Engineer: A cysteine sits in the site on this target, a DUF1476 domain-containing protein from Alphaproteobacteria. How does our nanobody meet it?

Target: MKHATASSTAPASGIDADPRDNVIAYRNMLAGLWASRLMQIPDDAIQSYVAAVHQADLGEPRCDGVVEKLFGDLNRCGVSISREEVRRKLCEFHSRAIMQTRETD

Starting nanobody: QVQLVESGGGLVQAGGSLRLSCGASGTISSFYEMGWYRQASGKQRELVASIHVLGIITYADSVKGRFTISRDNAKNTVYLQMNSLKPEDTAVYYCKASRKRGGSTYDYWGQGTQVTVSS

The predicted pose of the binder on its target:
Amino acid sequence: MKHATASSTAPASGIDADPRDNVIAYRNMLAGLWASRLMQIPDDAIQSYVAAVHQADLGEPRCDGVVEKLFGDLNRCGVSISREEVRRKLCEFHSRAIMQTRETD
Amino acid sequence: QVQLVESGGGLVQAGGSLRLSCGASGTISSFYEMGWYRQASGKQRELVASIHVLGIITYADSVKGRFTISRDNAKNTVYLQMNSLKPEDTAVYYCKASRKRGGSTYDYWGQGTQVTVSS
């Protein structure tokens, strides 16, 4: 089955960081910030929520944990959104994280 | 139309306890946040405690360890257990609930219930 996993890795000017680790961290941060705004999470709890998004990413294949967390939390707060829409937003954030990582090089 | 009804206020001696309740009318249970604010005579209304539907709780520093907020999502009701009451807790206590509808946020306020703590 064909996936976009054969993407060319853009050369990073730094040699110490794995760009994919940075991309995933930025993606999860963007997703957590986006969801926090929609859910009206108090400002002093936003950092904790972003950390919880990172934790949901651990131990699950790909981003399934993040999708389930965001989907569940958003719907409990009255934000009507489907799993498909959440996944689409995560793909958008992933693309933005890739661009942001390249811009900071 | 959503209406919030507070109950449980009254007169109590310092060191005593009161339990406030606030119920929301209607069949909707989509409040993402409910909470309590208070206003003492001559002062601005201040947050006492709030509880987010995801379980995030905020307390004012002045009530931490003495007050406990909880909610019953099935009854659309929020409670404030107030222990070790002090005269400075004397105020009108207001219930607030917030919900999302049609992409907009709506806040609702109760009429308030008087809490008076005598020394």
């Amino acid at each position: 089955m064909k996936h976009a996993t054969a993407s060319s890795t853009a050369p990073a000017s730094g040699i110490d960081a794995d760009p994919r680790d940075n991309v995933i961290a930025y993606r999860n941060m963007l997703a957590g910030l986006w969801a926090s705004r929609l859910m009206q999470i108090p400002d002093d709890a936003i950092q904790s929520y972003v950390a919880a998004v990172h934790q949901a990413d651990l131990g699950e294949p790909r981003c399934d944990g993040v999708v389930e967390k965001l989907f569940g939390d958003l719907n409990r707060c009255g934000v009507s959104i489907s799993r498909e829409e959440v996944r689409r937003k995560l793909c958008e954030f992933h693309s933005r994280a890739i661009m942001q990582t390249r811009e900071t090089d | 139309q959503v209406q919030l009804v507070e109950s449980g206020g009254g007169l109590v001696q310092a060191g005593g306890s009161l339990r406030l309740s606030c119920g929301a009318s209607g069949t909707i249970s989509s409040f993402y946040e409910m909470g309590w604010y208070r206003q003492a005579s001559g002062k601005q209304r201040e947050l006492v405690a709030s509880i987010h539907v995801l379980g995030i709780i905020t307390y004012a520093d002045s009530v931490k360890g003495r007050f406990t907020i909880s909610r019953d999502n099935a009854k659309n009701t929020v409670y404030l257990q107030m222990n070790s009451l002090k005269p400075e807790d004397t105020a009108v206590y207001y219930c607030k609930a917030s919900r999302k509808r049609g992409g907009s946020t709506y806040d609702y306020w109760g009429q308030g219930t008087q809490v008076t703590v005598s020394s």

Analyst: Numbering each chain sequentially, that is the target's C77, in a helix. The binder's Y32 in CDR1 and V53 and L54 in CDR2 pack against it. These structures and binding effects are model predictions, and experiments might show otherwise.

Engineer: Each round mutates the parent, the best design so far. What do E33->T and L54->F do?

Analyst: Predicted binding is greatly reduced, and no reliable pose emerges. E33 has no steady contact, but L54 lies against the target's M39, D73 and C77, where a ring may fit poorly.

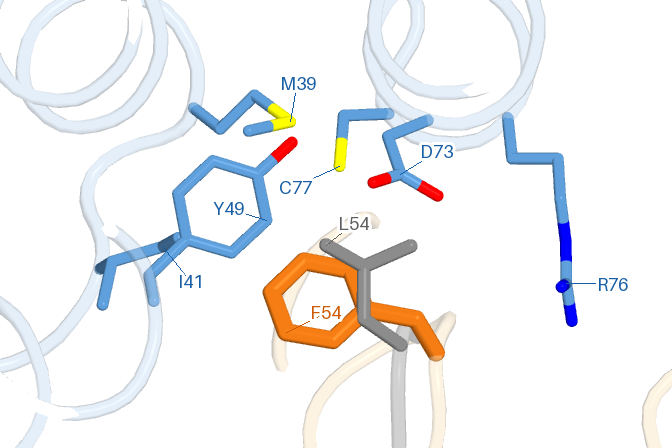
L54->F, overlaid on the parent's pose near M39, D73 and C77, with the old side chain gray, the new orange and target residues blue. Dashes in these pictures mark polar contacts in a single prediction; the text counts only contacts that most of the models share.

Engineer: And E33->T with V53->F?

Analyst: Far inferior by the score, again without a settled pose. Phenylalanine may crowd V53's spot on the target's C77, though both rounds share E33->T, which could also be responsible.

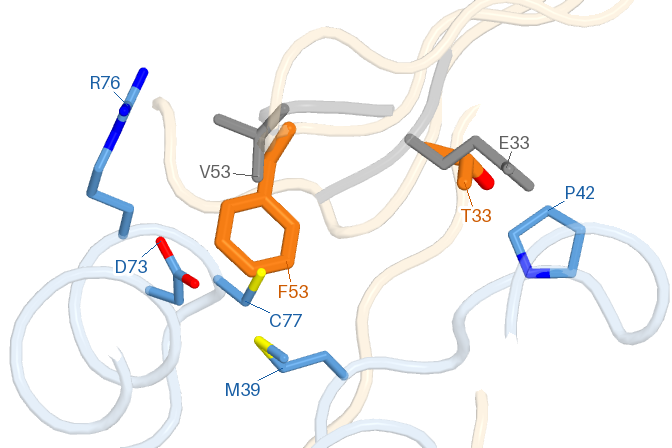
V53->F and E33->T on the parent's pose, with target M39, P42 and C77.

Engineer: What about H52->Y and K100->L?

Analyst: Predicted binding is sharply reduced, and the placement is uncertain. H52 hydrogen-bonds to the target's M39 backbone, and K100, in CDR3, to its L38 backbone. Both donors are replaced together, so their effects are inseparable.

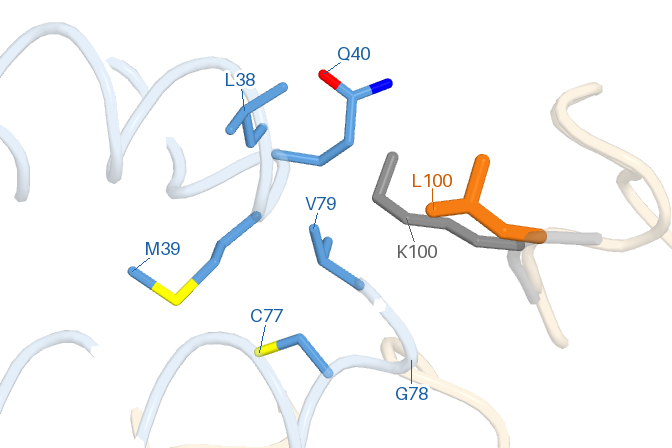
K100->L on the parent's pose, near target L38, M39 and V79.

Engineer: Y32->L with S104->E?

Analyst: Predicted binding is improved, making this the parent. Leucine keeps tyrosine's contacts with the target's Q40 and C77, position 104 makes no steady contact either way, and K100 stops packing on M39. These contacts don't explain the gain.

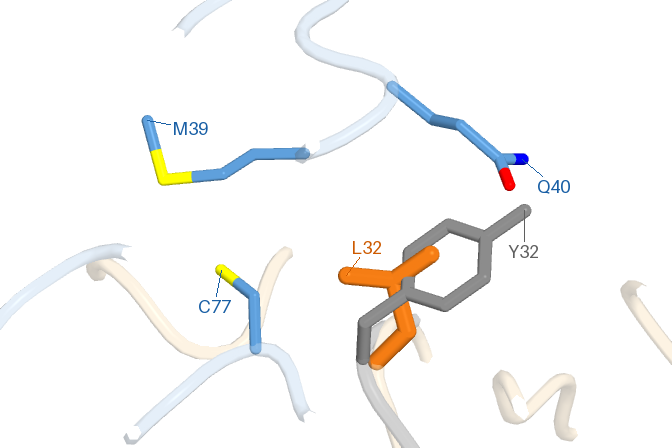
Y32->L beside target M39, Q40 and C77.

Engineer: How do L32->W and T105->E fare?

Analyst: The variant is far inferior by the score and has no dependable pose. Tryptophan adds bulk beside the target's Q40 and C77, while glutamate removes the CDR3 hydroxyl that hydrogen-bonds to Q40. Either could hurt.

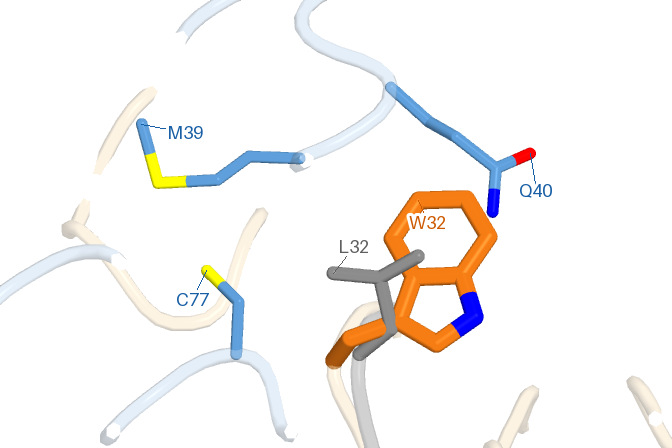
L32->W beside target M39, Q40 and C77.

Engineer: H52->W and T105->L?

Analyst: Predicted binding is much reduced, with no clear docking position. The parent's hydrogen bonds to the target's M39 and Q40 are both at risk: tryptophan's donor sits differently from histidine's, and leucine's side chain has none.

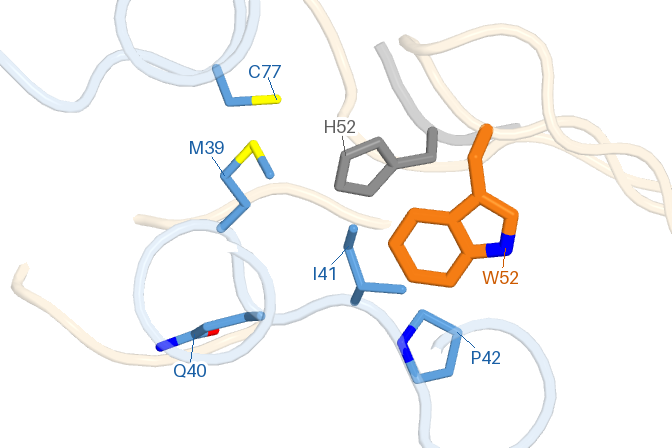
H52->W near target M39, Q40 and P42.

Engineer: Suppose we take V53->M and L54->Y.

Analyst: By the score, that is far inferior, and its pose is unresolved. The parent's valine and leucine both touch the target's C77, and longer side chains may not fit there together.

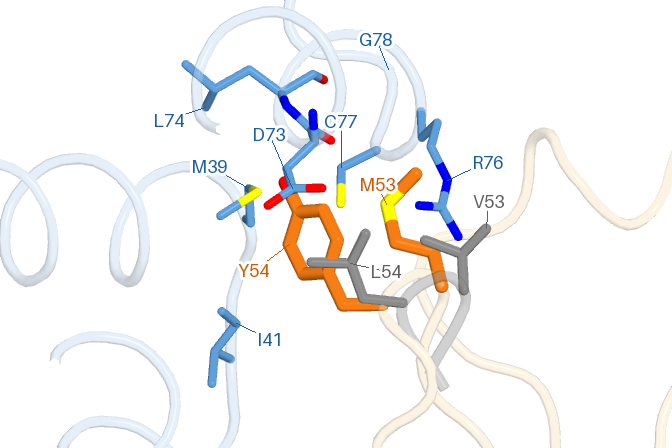
L54->Y and V53->M on the parent's pose, near target D73, R76 and C77.

Engineer: L32->F with K100->Y?

Analyst: Predicted binding is reduced. F32 still contacts the target's Q40 and C77. Y100 packs against G78 and V79 but lacks the hydrogen bond lysine makes to Q40 in this parent. The added aromatic surface apparently brings no net benefit.

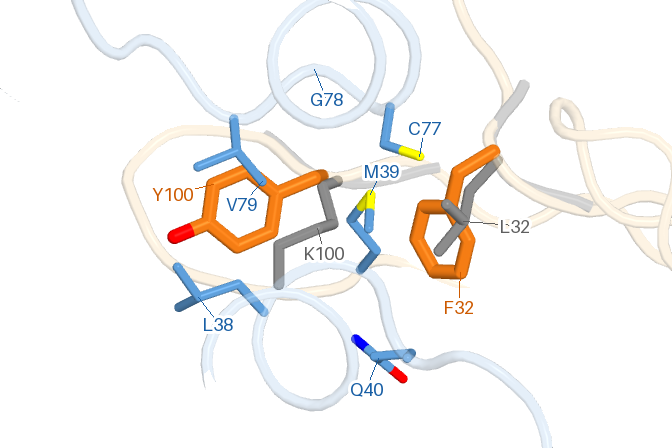
K100->Y and L32->F with target Q40, C77, G78 and V79.

Engineer: And L32->Y plus L54->P?

Analyst: Far inferior by the score, with no trustworthy pose. Tyrosine at 32 is compatible with the starting interface, so proline is the likelier cause. It constrains CDR2 and lacks leucine's reach toward the target's M39, D73, R76 and C77.

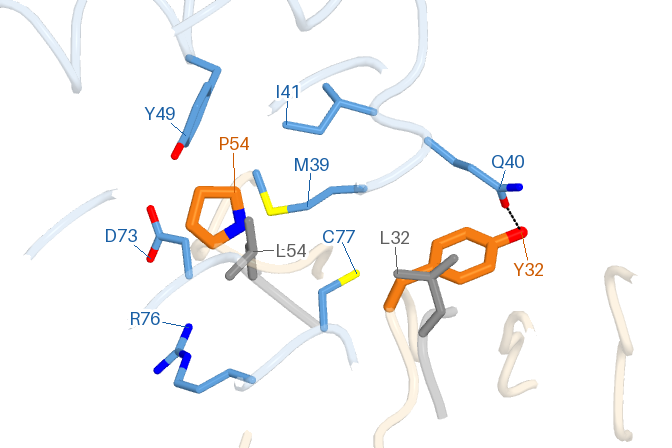
L54->P and L32->Y near target M39, Q40, D73 and C77.

Engineer: What happens with V53->I and K100->L?

Analyst: This pair is superior by the score and becomes the parent. Isoleucine stays on the target's C77 with one more carbon, perhaps fitting more snugly. L100 only grazes L38, Q40 and C77 through V79, so lysine's hydrogen bond is dispensable here. Neither mutation can be credited alone, but the earlier loss with K100->L now points more toward H52->Y.

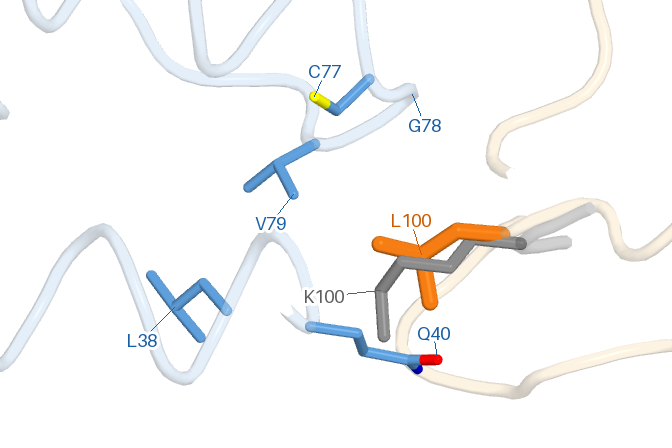
K100->L near target L38, Q40, G78 and V79.

Engineer: I53->T and L100->F?

Analyst: Predicted binding is greatly reduced, although T53 still touches the target's C77 and F100 packs against G78 and V79. A polar hydroxyl may suit the cysteine less well, or the ring may be unwelcome, as is possible for Y100.

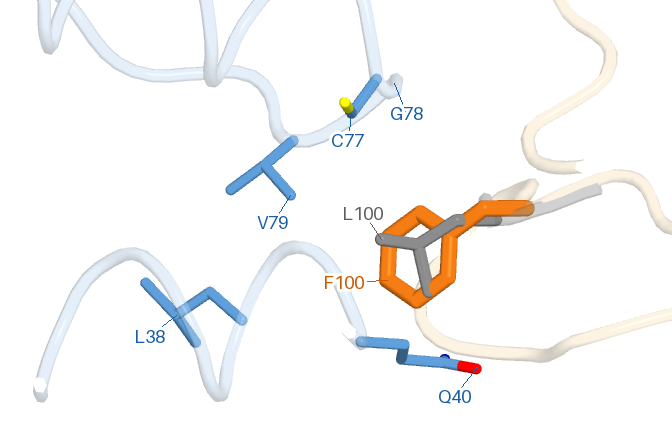
L100->F near target C77, G78 and V79.

Engineer: How about H52->L with I56->M?

Analyst: It is far inferior by the score and cannot be placed reliably. Leucine can't supply histidine's hydrogen bond to the target's M39, and flexible methionine replaces a branched side chain seated on I41, P42 and A45.

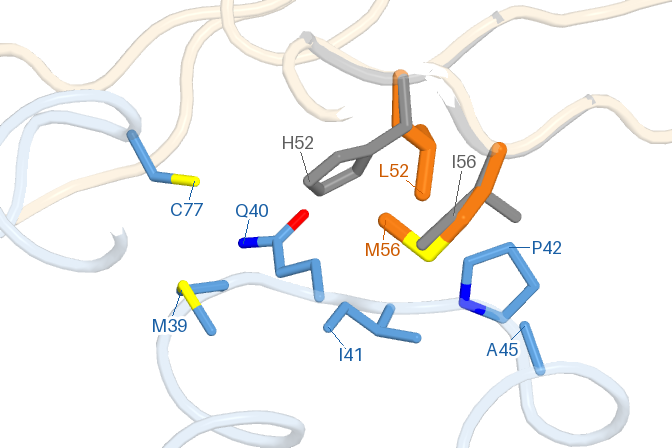
I56->M and H52->L on the parent's pose, with target M39, I41, P42 and A45.

Engineer: L54->Y and T58->Y?

Analyst: Predicted binding is steeply reduced, leaving the pose undetermined. T58 in CDR2 merely brushes the target's P42. Suspicion falls more on the central position 54, though this doesn't isolate it.

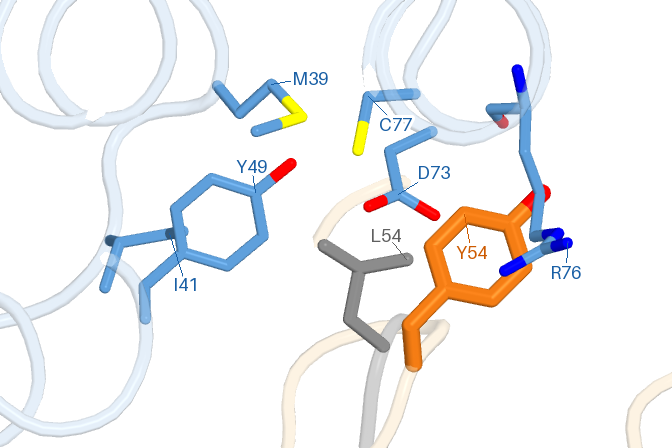
L54->Y on the parent's pose, near target M39, D73 and C77.

Engineer: I56->W with T105->S?

Analyst: That is inferior by the score. Tryptophan keeps the contacts with the target's I41, P42 and A45 and reaches Y49, but serine hardly meets Q40. The lost hydrogen bond may outweigh any extra packing.

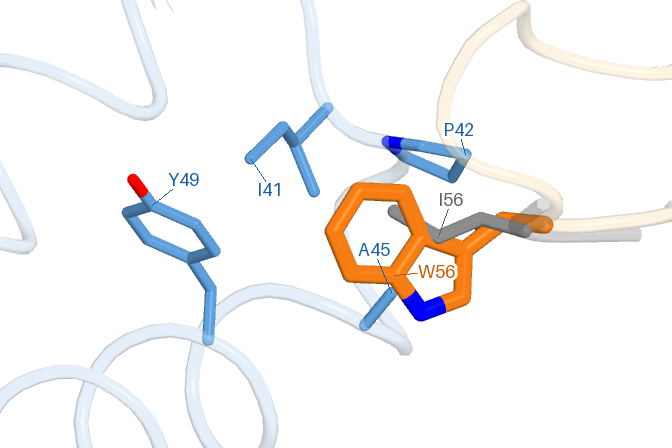
I56->W against target I41, P42, A45 and Y49.

Engineer: And I56->L with L100->D?

Analyst: Predicted binding is much reduced, and no convincing pose remains. Leucine shifts the branching against the target's I41, P42 and A45, while aspartate brings charge near L38 and V79. The charge seems the harsher change, but that is an inference.

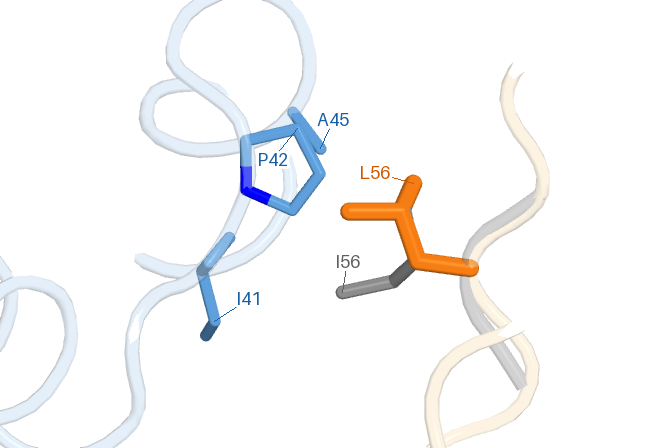
I56->L on the parent's pose, beside target I41, P42 and A45.

Engineer: What about L54->Y and I56->Y?

Analyst: Far inferior by the score. Y54 hydrogen-bonds to the target's D73 backbone and packs on R76 and C77, but loses M39. Y56 keeps isoleucine's partners, while I53 comes off C77. The new bond apparently doesn't repay the lost nonpolar packing.

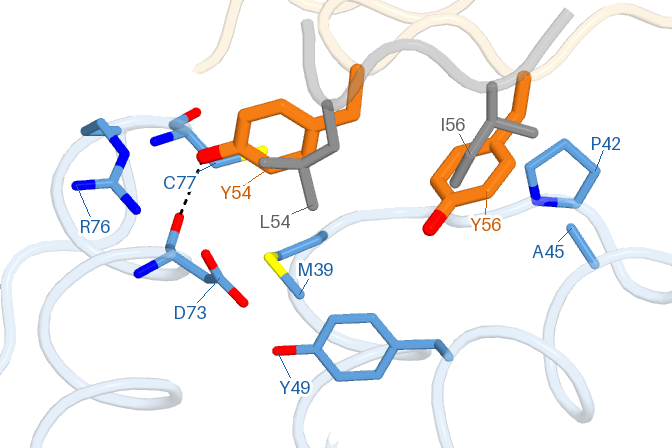
L54->Y and I56->Y with target M39, P42, A45, D73 and C77.

Engineer: Which design is best overall?

Analyst: The one carrying Y32->L, V53->I, K100->L and S104->E. It is far superior to the start by the score, with a confidently predicted interface.

Final nanobody: QVQLVESGGGLVQAGGSLRLSCGASGTISSFLEMGWYRQASGKQRELVASIHILGIITYADSVKGRFTISRDNAKNTVYLQMNSLKPEDTAVYYCKASRLRGGETYDYWGQGTQVTVSS

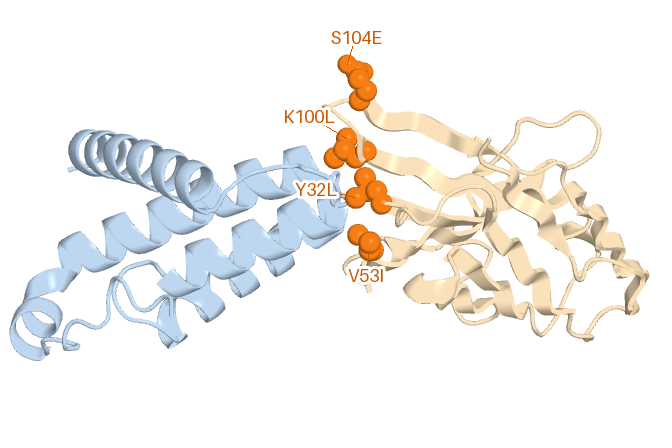
The final complex, target pale blue and binder pale orange, with side chains that differ from the start as orange spheres.

Engineer: So what does this target want from a binder?

Analyst: The predictions favor medium-sized aliphatic side chains around its C77 and M39, supplied by the binder's L32, I53 and L54, with I56 covering the target's I41, P42 and A45. They also favor two polar anchors: histidine at 52 for the M39 backbone and threonine at 105 for Q40. Leucine suffices at 100, at the edge of the interface.

They disfavor replacing those anchors, introducing aromatic rings into CDR2 or at 100, proline at 54, and polar threonine at 53 or aspartate at 100. Since every mutation comes in a pair, these are patterns rather than individual verdicts.